The surface of interest on YgbJ, an oxidoreductase from Enterobacteriaceae, combines a helix, strands and neighbouring loops, with many nonpolar side chains and some polar ones. The binder was a 94-residue miniprotein.

Target sequence: MKTGSEFHVGIVGLGSMGMGAALSCVRAGLSTWGADLNSNACATLKEAGACGVSDNAATFAEKLDALLVLVVNAAQVKQVLFW

Starting binder: SNYIIIVAQKKNKKTGKWETYTFTFPFDDDDDDEKEGEKKVINILRFLQFYYNNLDDVSEEKIEKEIRKVYPDMDEKELEKIKKLFLEMKKQLQ

Co-folded model of the target and the binder:
Amino acid sequence: MKTGSEFHVGIVGLGSMGMGAALSCVRAGLSTWGADLNSNACATLKEAGACGVSDNAATFAEKLDALLVLVVNAAQVKQVLFW
Amino acid sequence: SNYIIIVAQKKNKKTGKWETYTFTFPFDDDDDDEKEGEKKVINILRFLQFYYNNLDDVSEEKIEKEIRKVYPDMDEKELEKIKKLFLEMKKQLQ
Repeated sequence: MKTGSEFHVGIVGLGSMGMGAALSCVRAGLSTWGADLNSNACATLKEAGACGVSDNAATFAEKLDALLVLVVNAAQVKQVLFW
Repeated sequence: SNYIIIVAQKKNKKTGKWETYTFTFPFDDDDDDEKEGEKKVINILRFLQFYYNNLDDVSEEKIEKEIRKVYPDMDEKELEKIKKLFLEMKKQLQ
């Protein structure tokens, strides 16, 4: 049985919706990780209190209980899902 | 249309390996509902926490009770939409 304080979530794609979702996860007390190729987006999330950020979710994937991929096209989904 | 794609990882208790499950939900972030999209993500994560806390034993009845506990004033049409979402997530997690 896990407690709520140790639930790790990763957000892939820190565009408008992805960043909003990631910040909401931080505010909800979830251990939040973010991945985006845009280094400014990653820095924004890290400064908001994320556990970690990267340009590739594979860097922190083993720490996660859930991964959210918030993308607008199927090609990016394929890349993330088979890391 | 945009998608909310959620990949959940669940440790298989028999093998010790992490198994990956994928959920795809259509989402329209062009509306004045960006905050609603964020709430949908949080509700999905609440379900995952609920699911893990119940040791993967989550019935349709438990799902409905949890939704009504969190959203006591929700009408039946909206309840049914959220229940369908959680049931689809349950299928992906099994």

All structures and binding changes here were computed from modelled interfaces, not measured. Each design was made from the best so far, called the baseline, and compared with it. Substitutions always refer to the binder. The first baseline was the starting sequence, which the model could not place reliably on the target.

## Design 1

The model suggested that A8→V + E34→R + L45→R + Q49→E left affinity lower than before. Position 8 lay in the binder's first strand and the others in its first helix. The helix gained considerable positive charge and lost a leucine, but with neither version reliably placed, no contact could explain the decline.

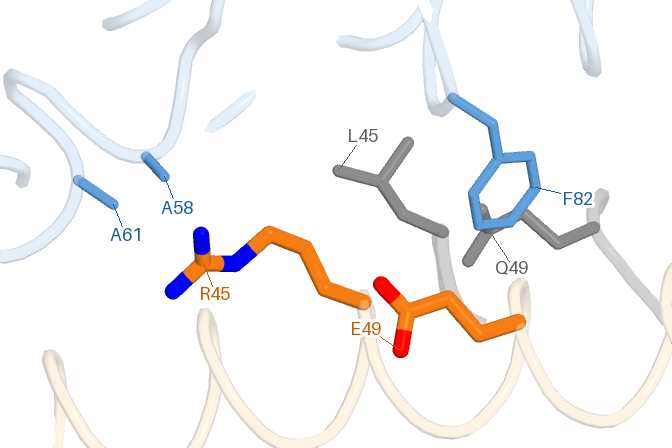
L45→R + Q49→E near target A58, A61 and F82, with the old binder overlaid on the new pose, old side chains gray, new ones orange and target residues blue. Dashes in these pictures mark polar contacts in a single prediction; only those that persist from model to model count as bonds in the text.

## Design 2

Binding was evaluated for Y3→V + L48→E + Q49→M, which hurt it in the prediction. The first strand lost an aromatic ring, and adjacent helix positions traded polar and nonpolar character. The placement remained uncertain, leaving the cause unknown.

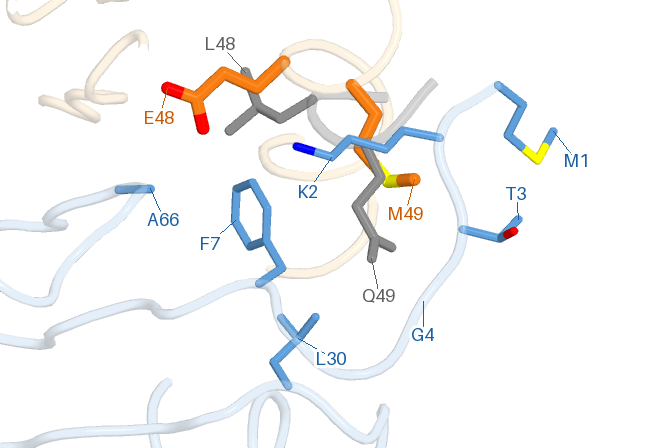
Q49→M + L48→E with target M1, K2, T3, G4, F7, L30 and A66.

## Design 3

The Y3→L + I5→T + E34→K + Q49→L variant seemed, in the model, to bind about as strongly as the baseline. Two strand side chains shrank, while the helix took a charge reversal and a new leucine. There was still no dependable interface to inspect.

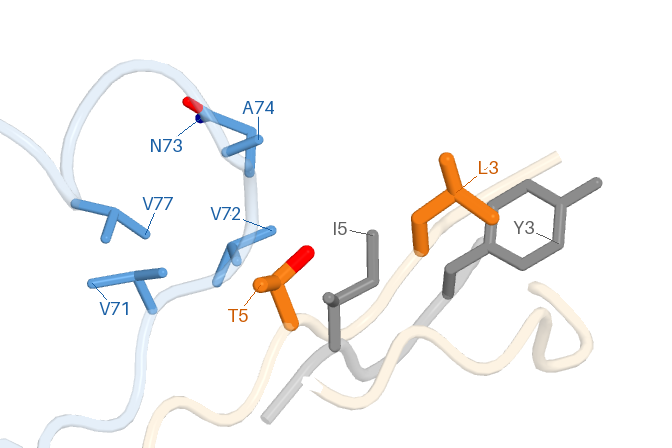
I5→T + Y3→L near target V71, V72, N73, A74 and V77, with the old binder overlaid on the new pose.

## Design 4

The computed verdict on E38→R + L45→T was unchanged binding. These helix substitutions reversed a charge and made a nonpolar position smaller and more polar. Neither version had a settled position on the target, so the starting sequence remained the baseline.

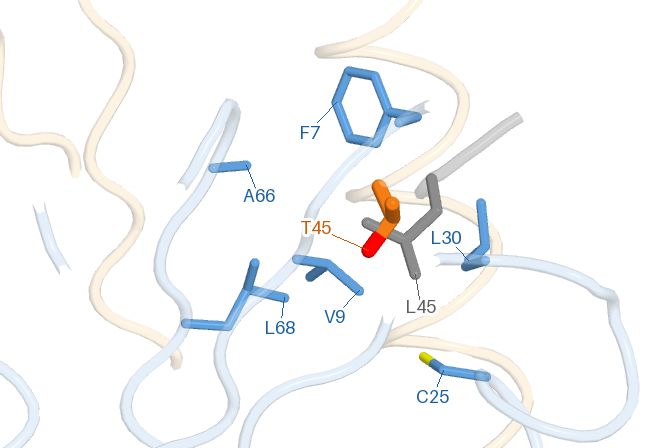
L45→T with target F7, V9, C25, L30, A66 and L68.

## Design 5

The model suggested that I5→T + R46→Y raised affinity, and the pair was carried forward. A credible arrangement now appeared. Binder T5 made a backbone hydrogen bond with target V71, as binder V7 and Q9 did with target V69 and L67, the pattern of two antiparallel strands. On the helix, binder Y46 just grazed target M1 and A28.

Threonine, like isoleucine, branches close to the backbone and suits strands. However, a backbone bond needs no particular side chain, and I5→T had brought no gain alongside different substitutions in design 3, so neither change could take sole credit.

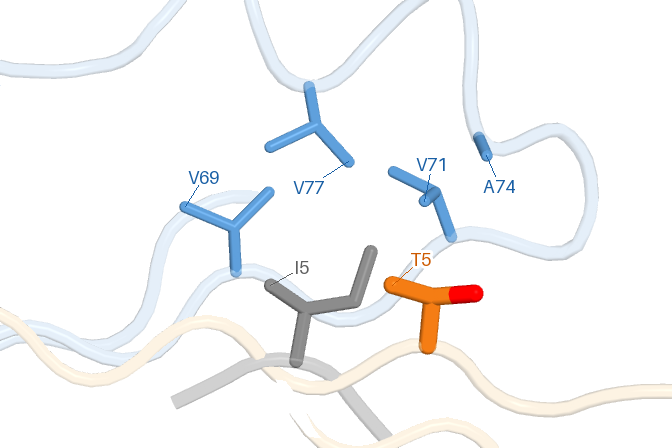
I5→T with target V69, V71, A74 and V77.

## Design 6

When I6→L + V7→M was evaluated, it hurt predicted binding. Binder I6 had rested against target L68, while binder V7 had bonded to the backbone of target V69 and touched V77 and L81. The variant could no longer be placed with confidence. Both replacements lack a branch next to the backbone, which may have made the pairing strand less stable.

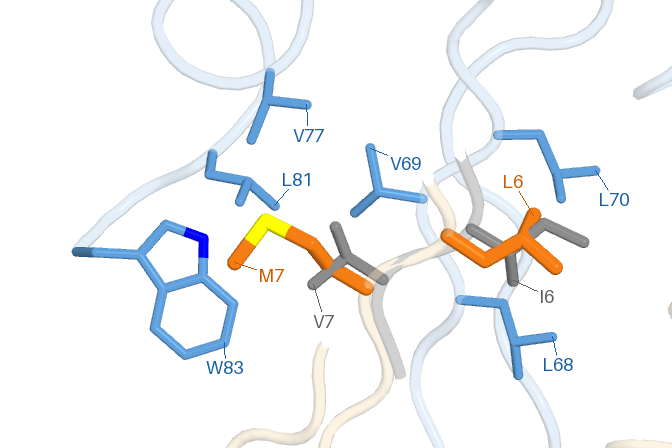
V7→M + I6→L with target L68, V69, L70, V77, L81 and W83.

## Design 7

K10→L + L45→R appeared to bind less strongly than the baseline in the model. Binder K10 had only brushed target D65, whereas binder L45 had nestled against target V9 and L68. The defined pose disappeared. Putting charged arginine against those nonpolar residues was a plausible cause, though it was not tested alone.

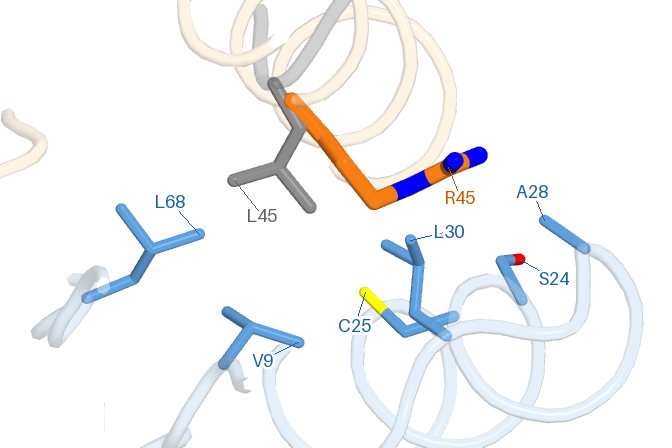
L45→R with target V9, S24, C25, A28, L30 and L68.

## Design 8

For S1→F + V7→M + W18→V, the predicted verdict was reduced binding. Binder S1 had made no lasting contact, but V7 belonged to the paired strand, and W18, on the second strand, had covered target L64. The placement again became unreliable. Methionine at 7 had now featured in two losses, although removing tryptophan's broad ring could also have mattered here.

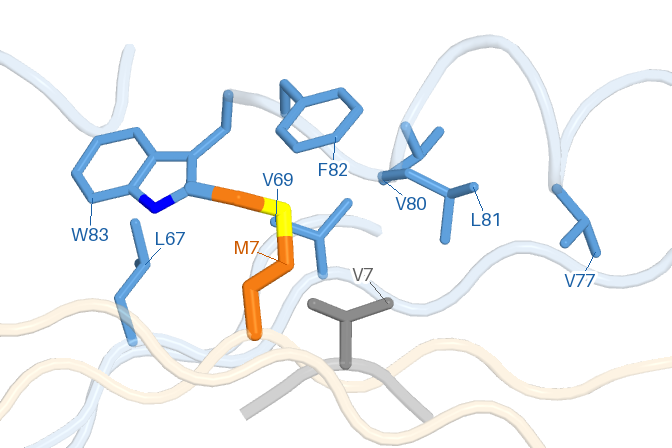
V7→M with target L67, V69, V77, V80, L81, F82 and W83.

## Design 9

According to the model, K10→Q + F27→S left affinity where it was. Binder Q10 lightly touched target F7, D65 and A66, where lysine had brushed only D65. Serine at loop position 27 gave up phenylalanine's contact with target M17, while binder I6 and A8 gained contacts with target L70 and L68. These changes may have offset one another, and the baseline was retained.

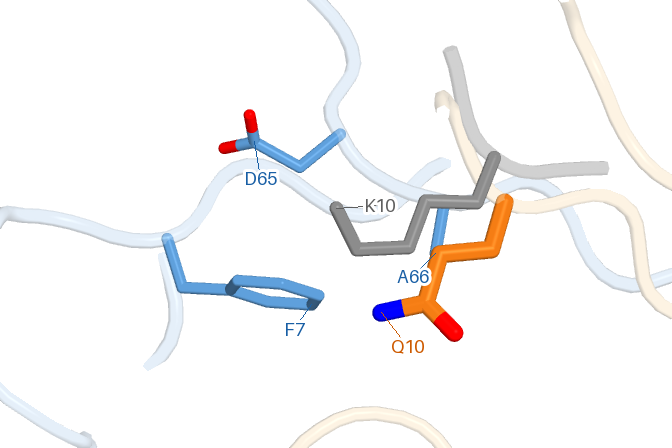
K10→Q with target F7, D65 and A66.

## Design 10

Evaluation of I4→T + F27→L + E38→F + E66→Y showed a large drop in predicted binding. Binder I4 and F27 had both leaned on target M17, binder E38 had lain against target G20, and binder E66, in the second helix, had grazed target M1. No trustworthy pose survived. A more polar residue beside the methionine, or a bulky ring facing the glycine, could have spoiled the fit.

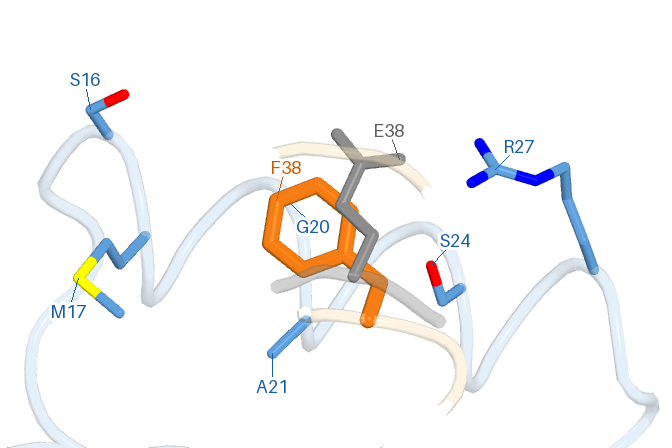
E38→F with target S16, M17, G20, A21, S24 and R27.

## Design 11

The T5→F + F27→M + Y46→F + F50→Y variant was predicted to bind less strongly than the baseline. Binder T5 had bonded with target V71, F27 had touched target M17, and Y46 had skimmed target M1 and A28; F50 had no regular partner. The model lost its confident placement. Phenylalanine at 5 may have crowded the strand pairing, but the four changes could not be separated.

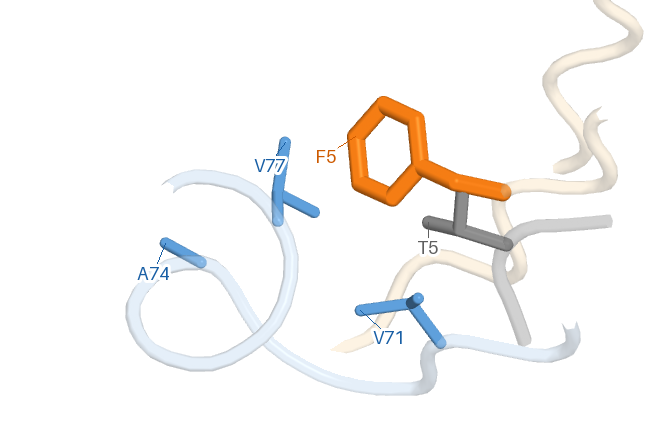
T5→F with target V71, A74 and V77.

## Design 12

The computed verdict on I4→V + Q9→A + Y52→Q was greatly improved binding, making this the new baseline. Binder V4 kept the contact with target M17. Binder A9 kept the backbone bond to target L67 but no longer reached L81, and helix position 52 had no steady contact before or after.

Elsewhere, binder I6, A8 and K10 gained contacts with target L70, L68 and F7, respectively. Binder V7 lost target L81, L45 lost target V9, and E34 lost a hydrogen bond to target S16. Smaller side chains may have let the paired strand seat better.

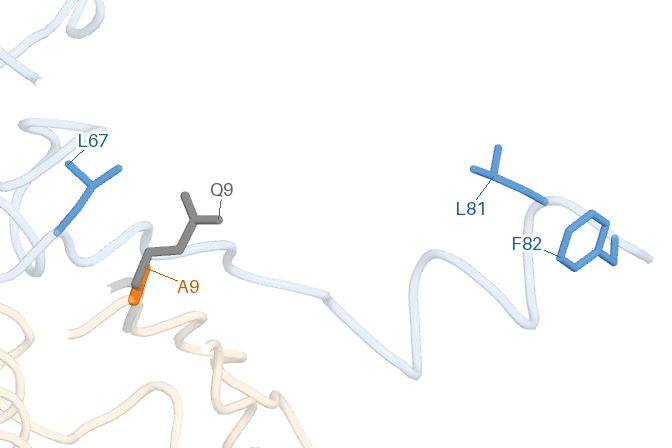
Q9→A with target L67, L81 and F82.

## Design 13

The model indicated that V7→I + E38→Q left affinity higher than before, and both were kept. Binder I7 preserved the backbone bond with target V69 and, unlike the methionine tried earlier, retained valine's strand-friendly branching. Binder Q38 still lay against target G20 and S24 but lacked glutamate's salt bridge to R27. That bridge was evidently dispensable in this pair, although the contacts did not explain the gain.

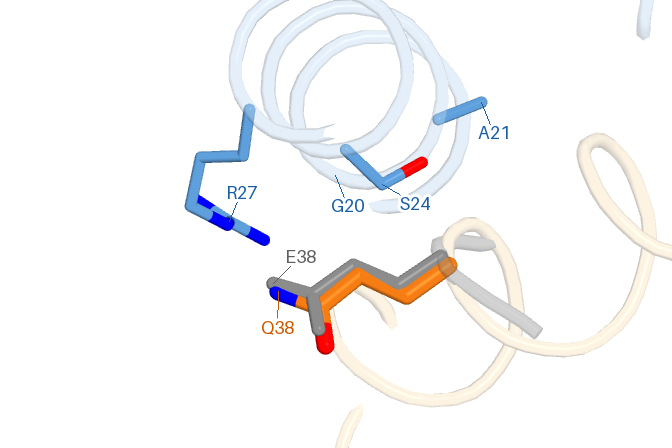
E38→Q with target G20, A21, S24 and R27.

## Design 14

Binding was computed for E36→R + D75→S + L79→F + L85→I, which helped it and became the baseline. Binder E36 had grazed target M17, but none of the new residues, in the first helix, a loop and the third helix, held a steady target contact. Any benefit was probably indirect. Binder V4 gained target L70, while binder I42 moved from target S24 to A28 and binder L45 from target L68 to F7.

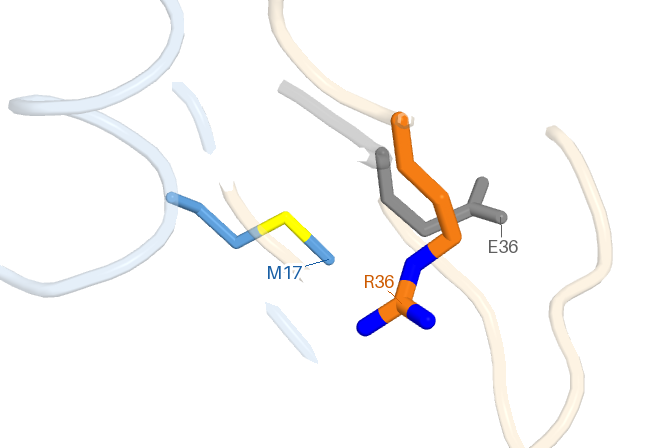
E36→R with target M17.

## Design 15

In the model, K11→R + E34→R + Q49→L bound far less strongly than the baseline. Binder R11 kept its backbone bond to target D65 and added side-chain packing there, and binder L49 newly reached target F7. However, binder E34 had formed a salt bridge with target R27, and its replacement lay against S16 instead.

The pose shifted. Binder W18 and L45 gained target L67 and L68, but V4 and I6 left target L70, and K10 left target F7. Repulsion between the arginines may have helped displace the binder.

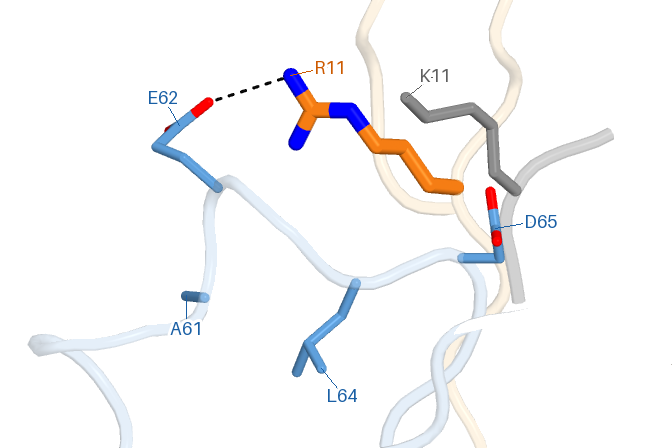
K11→R with target A61, E62, L64 and D65.

## Design 16

The predicted verdict on Y3→V + K10→R + D33→M + E34→D was sharply reduced binding. Binder position 3 lost its backbone bond to target N73, and R10 only skimmed target D65 and A66, where lysine had pressed against F7 and A66. Position 33 still touched target M17. Binder D34 met target S16 instead of bridging to R27, perhaps because aspartate has the charge but less reach. The helix gained contacts with target S24 and V9, but the strand lost its packing against target L68 and L70.

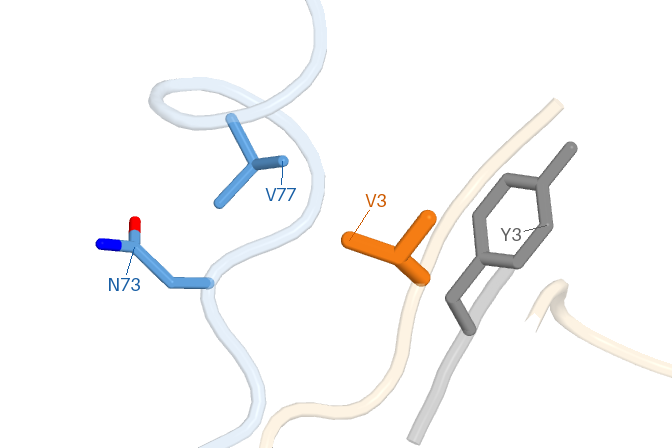
Y3→V with target N73 and V77.

## Design 17

The model suggested that E34→R + K40→F + Q49→L left affinity much lower. Binder R34 lay against target G20, without the bridge to R27. Binder F40 and L49, at previously unengaged helix positions, reached target M17 and F7. Meanwhile binder V4, A8 and K10 lost target L70, L68 and A66, respectively. The new nonpolar contacts apparently could not repay those losses.

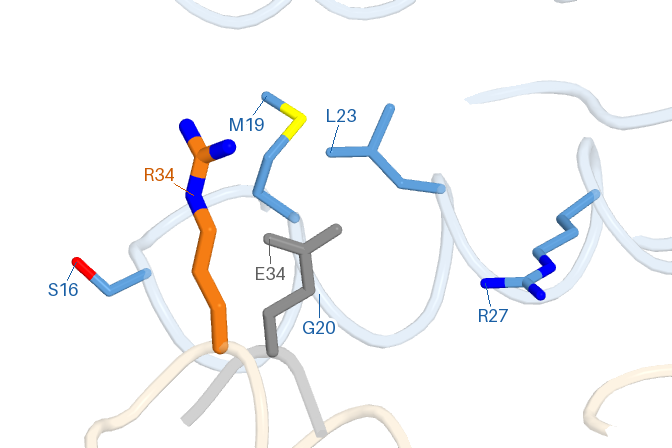
E34→R with target S16, M19, G20, L23 and R27.

## Design 18

On evaluation, N2→K + V41→I hurt predicted binding badly. Binder N2, just before the first strand, had hydrogen-bonded to target N73; lysine merely rested on V72. Binder V41 had fitted against target A21 and L68, whereas isoleucine touched M17, A21 and L70.

The helix gained contacts with target S16, S24 and V9, but binder V4 and I6 lost target L70, and K10 lost target F7. The larger side chain may have displaced the strand, or the lost hydrogen bond may have loosened its end.

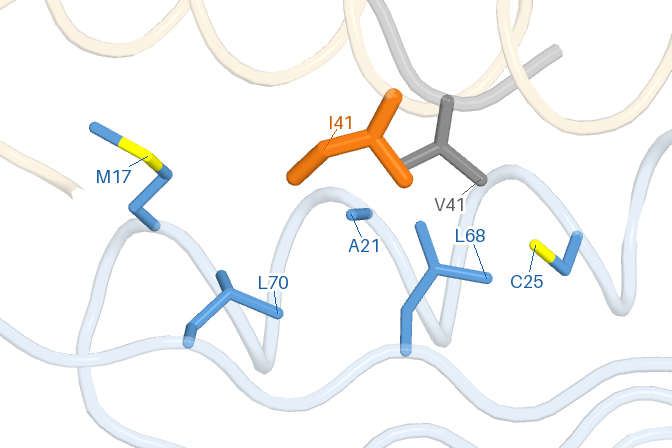
V41→I with target M17, A21, C25, L68 and L70.

## Design 19

The K10→F + T22→I + E34→R variant seemed to bind less strongly than the baseline in the prediction. Binder F10 only brushed target D65 and A66, losing lysine's contact with F7. Position 22, on the second strand, stayed unengaged, and R34 again exchanged the bridge to target R27 for contact with S16. New contacts with target V72, L68 and D65 came as others with L70, D65 and A28 were lost. The missing bridge was again a suspect, though never isolated.

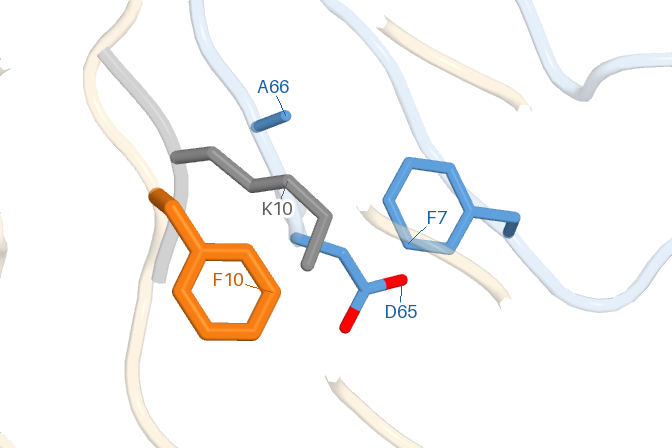
K10→F with target F7, D65 and A66.

## The resulting binder

Design 14 was the best overall, combining the substitutions from designs 5, 12, 13 and 14. It had a confidently modelled interface and was predicted to bind far better than the starting sequence.

Final binder: SNYVTIIAAKKNKKTGKWETYTFTFPFDDDDDDEKRGQKKVINILYFLQFYQNNLDDVSEEKIEKEIRKVYPDMSEKEFEKIKKIFLEMKKQLQ

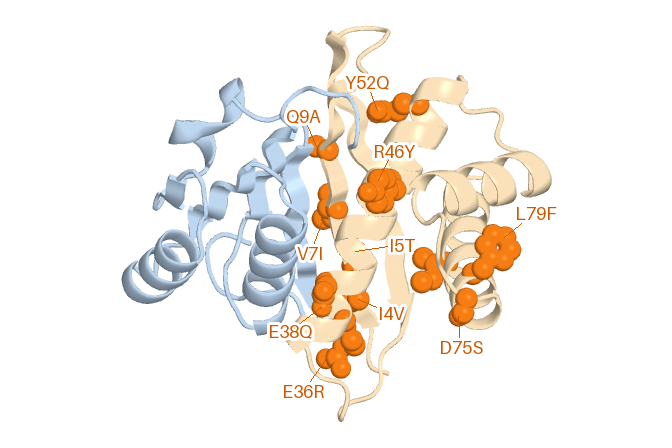
The whole final complex, with the target pale blue, the binder pale orange and side chains that differ from the start as orange spheres.

## What the target wants

The predictions favor a binder that extends the target's sheet, with backbone bonds from binder positions 3, 5, 7, 9 and 11 to target N73, V71, V69, L67 and D65. Threonine at 5, isoleucine at 7 and small alanine at 9 suited this strand. Between them, nonpolar V4, I6 and A8 covered target M17, L70 and L68. At the ends, binder N2 hydrogen-bonded to target N73, K10 lay against target F7 and A66, and W18 covered target L64 to A66.

On the binder's helix, the predictions favor glutamate at 34 to reach target R27, glutamine at 38 beside target S24, and compact valine at 41 against target A21 and L68. Nonpolar I42 met target C25 and A28, while L45 and Y46 covered target M1, with L45 also touching F7.

They argue against arginine or aspartate at 34, arginine at 45, methionine at 7, and extra bulk at 5, 38 or 41. These preferences are inferences, since every substitution came with others. The most consistent lesson was that, once the strand was well seated, designs that disturbed its packing against target L70 had weaker predicted binding, whatever contacts they added.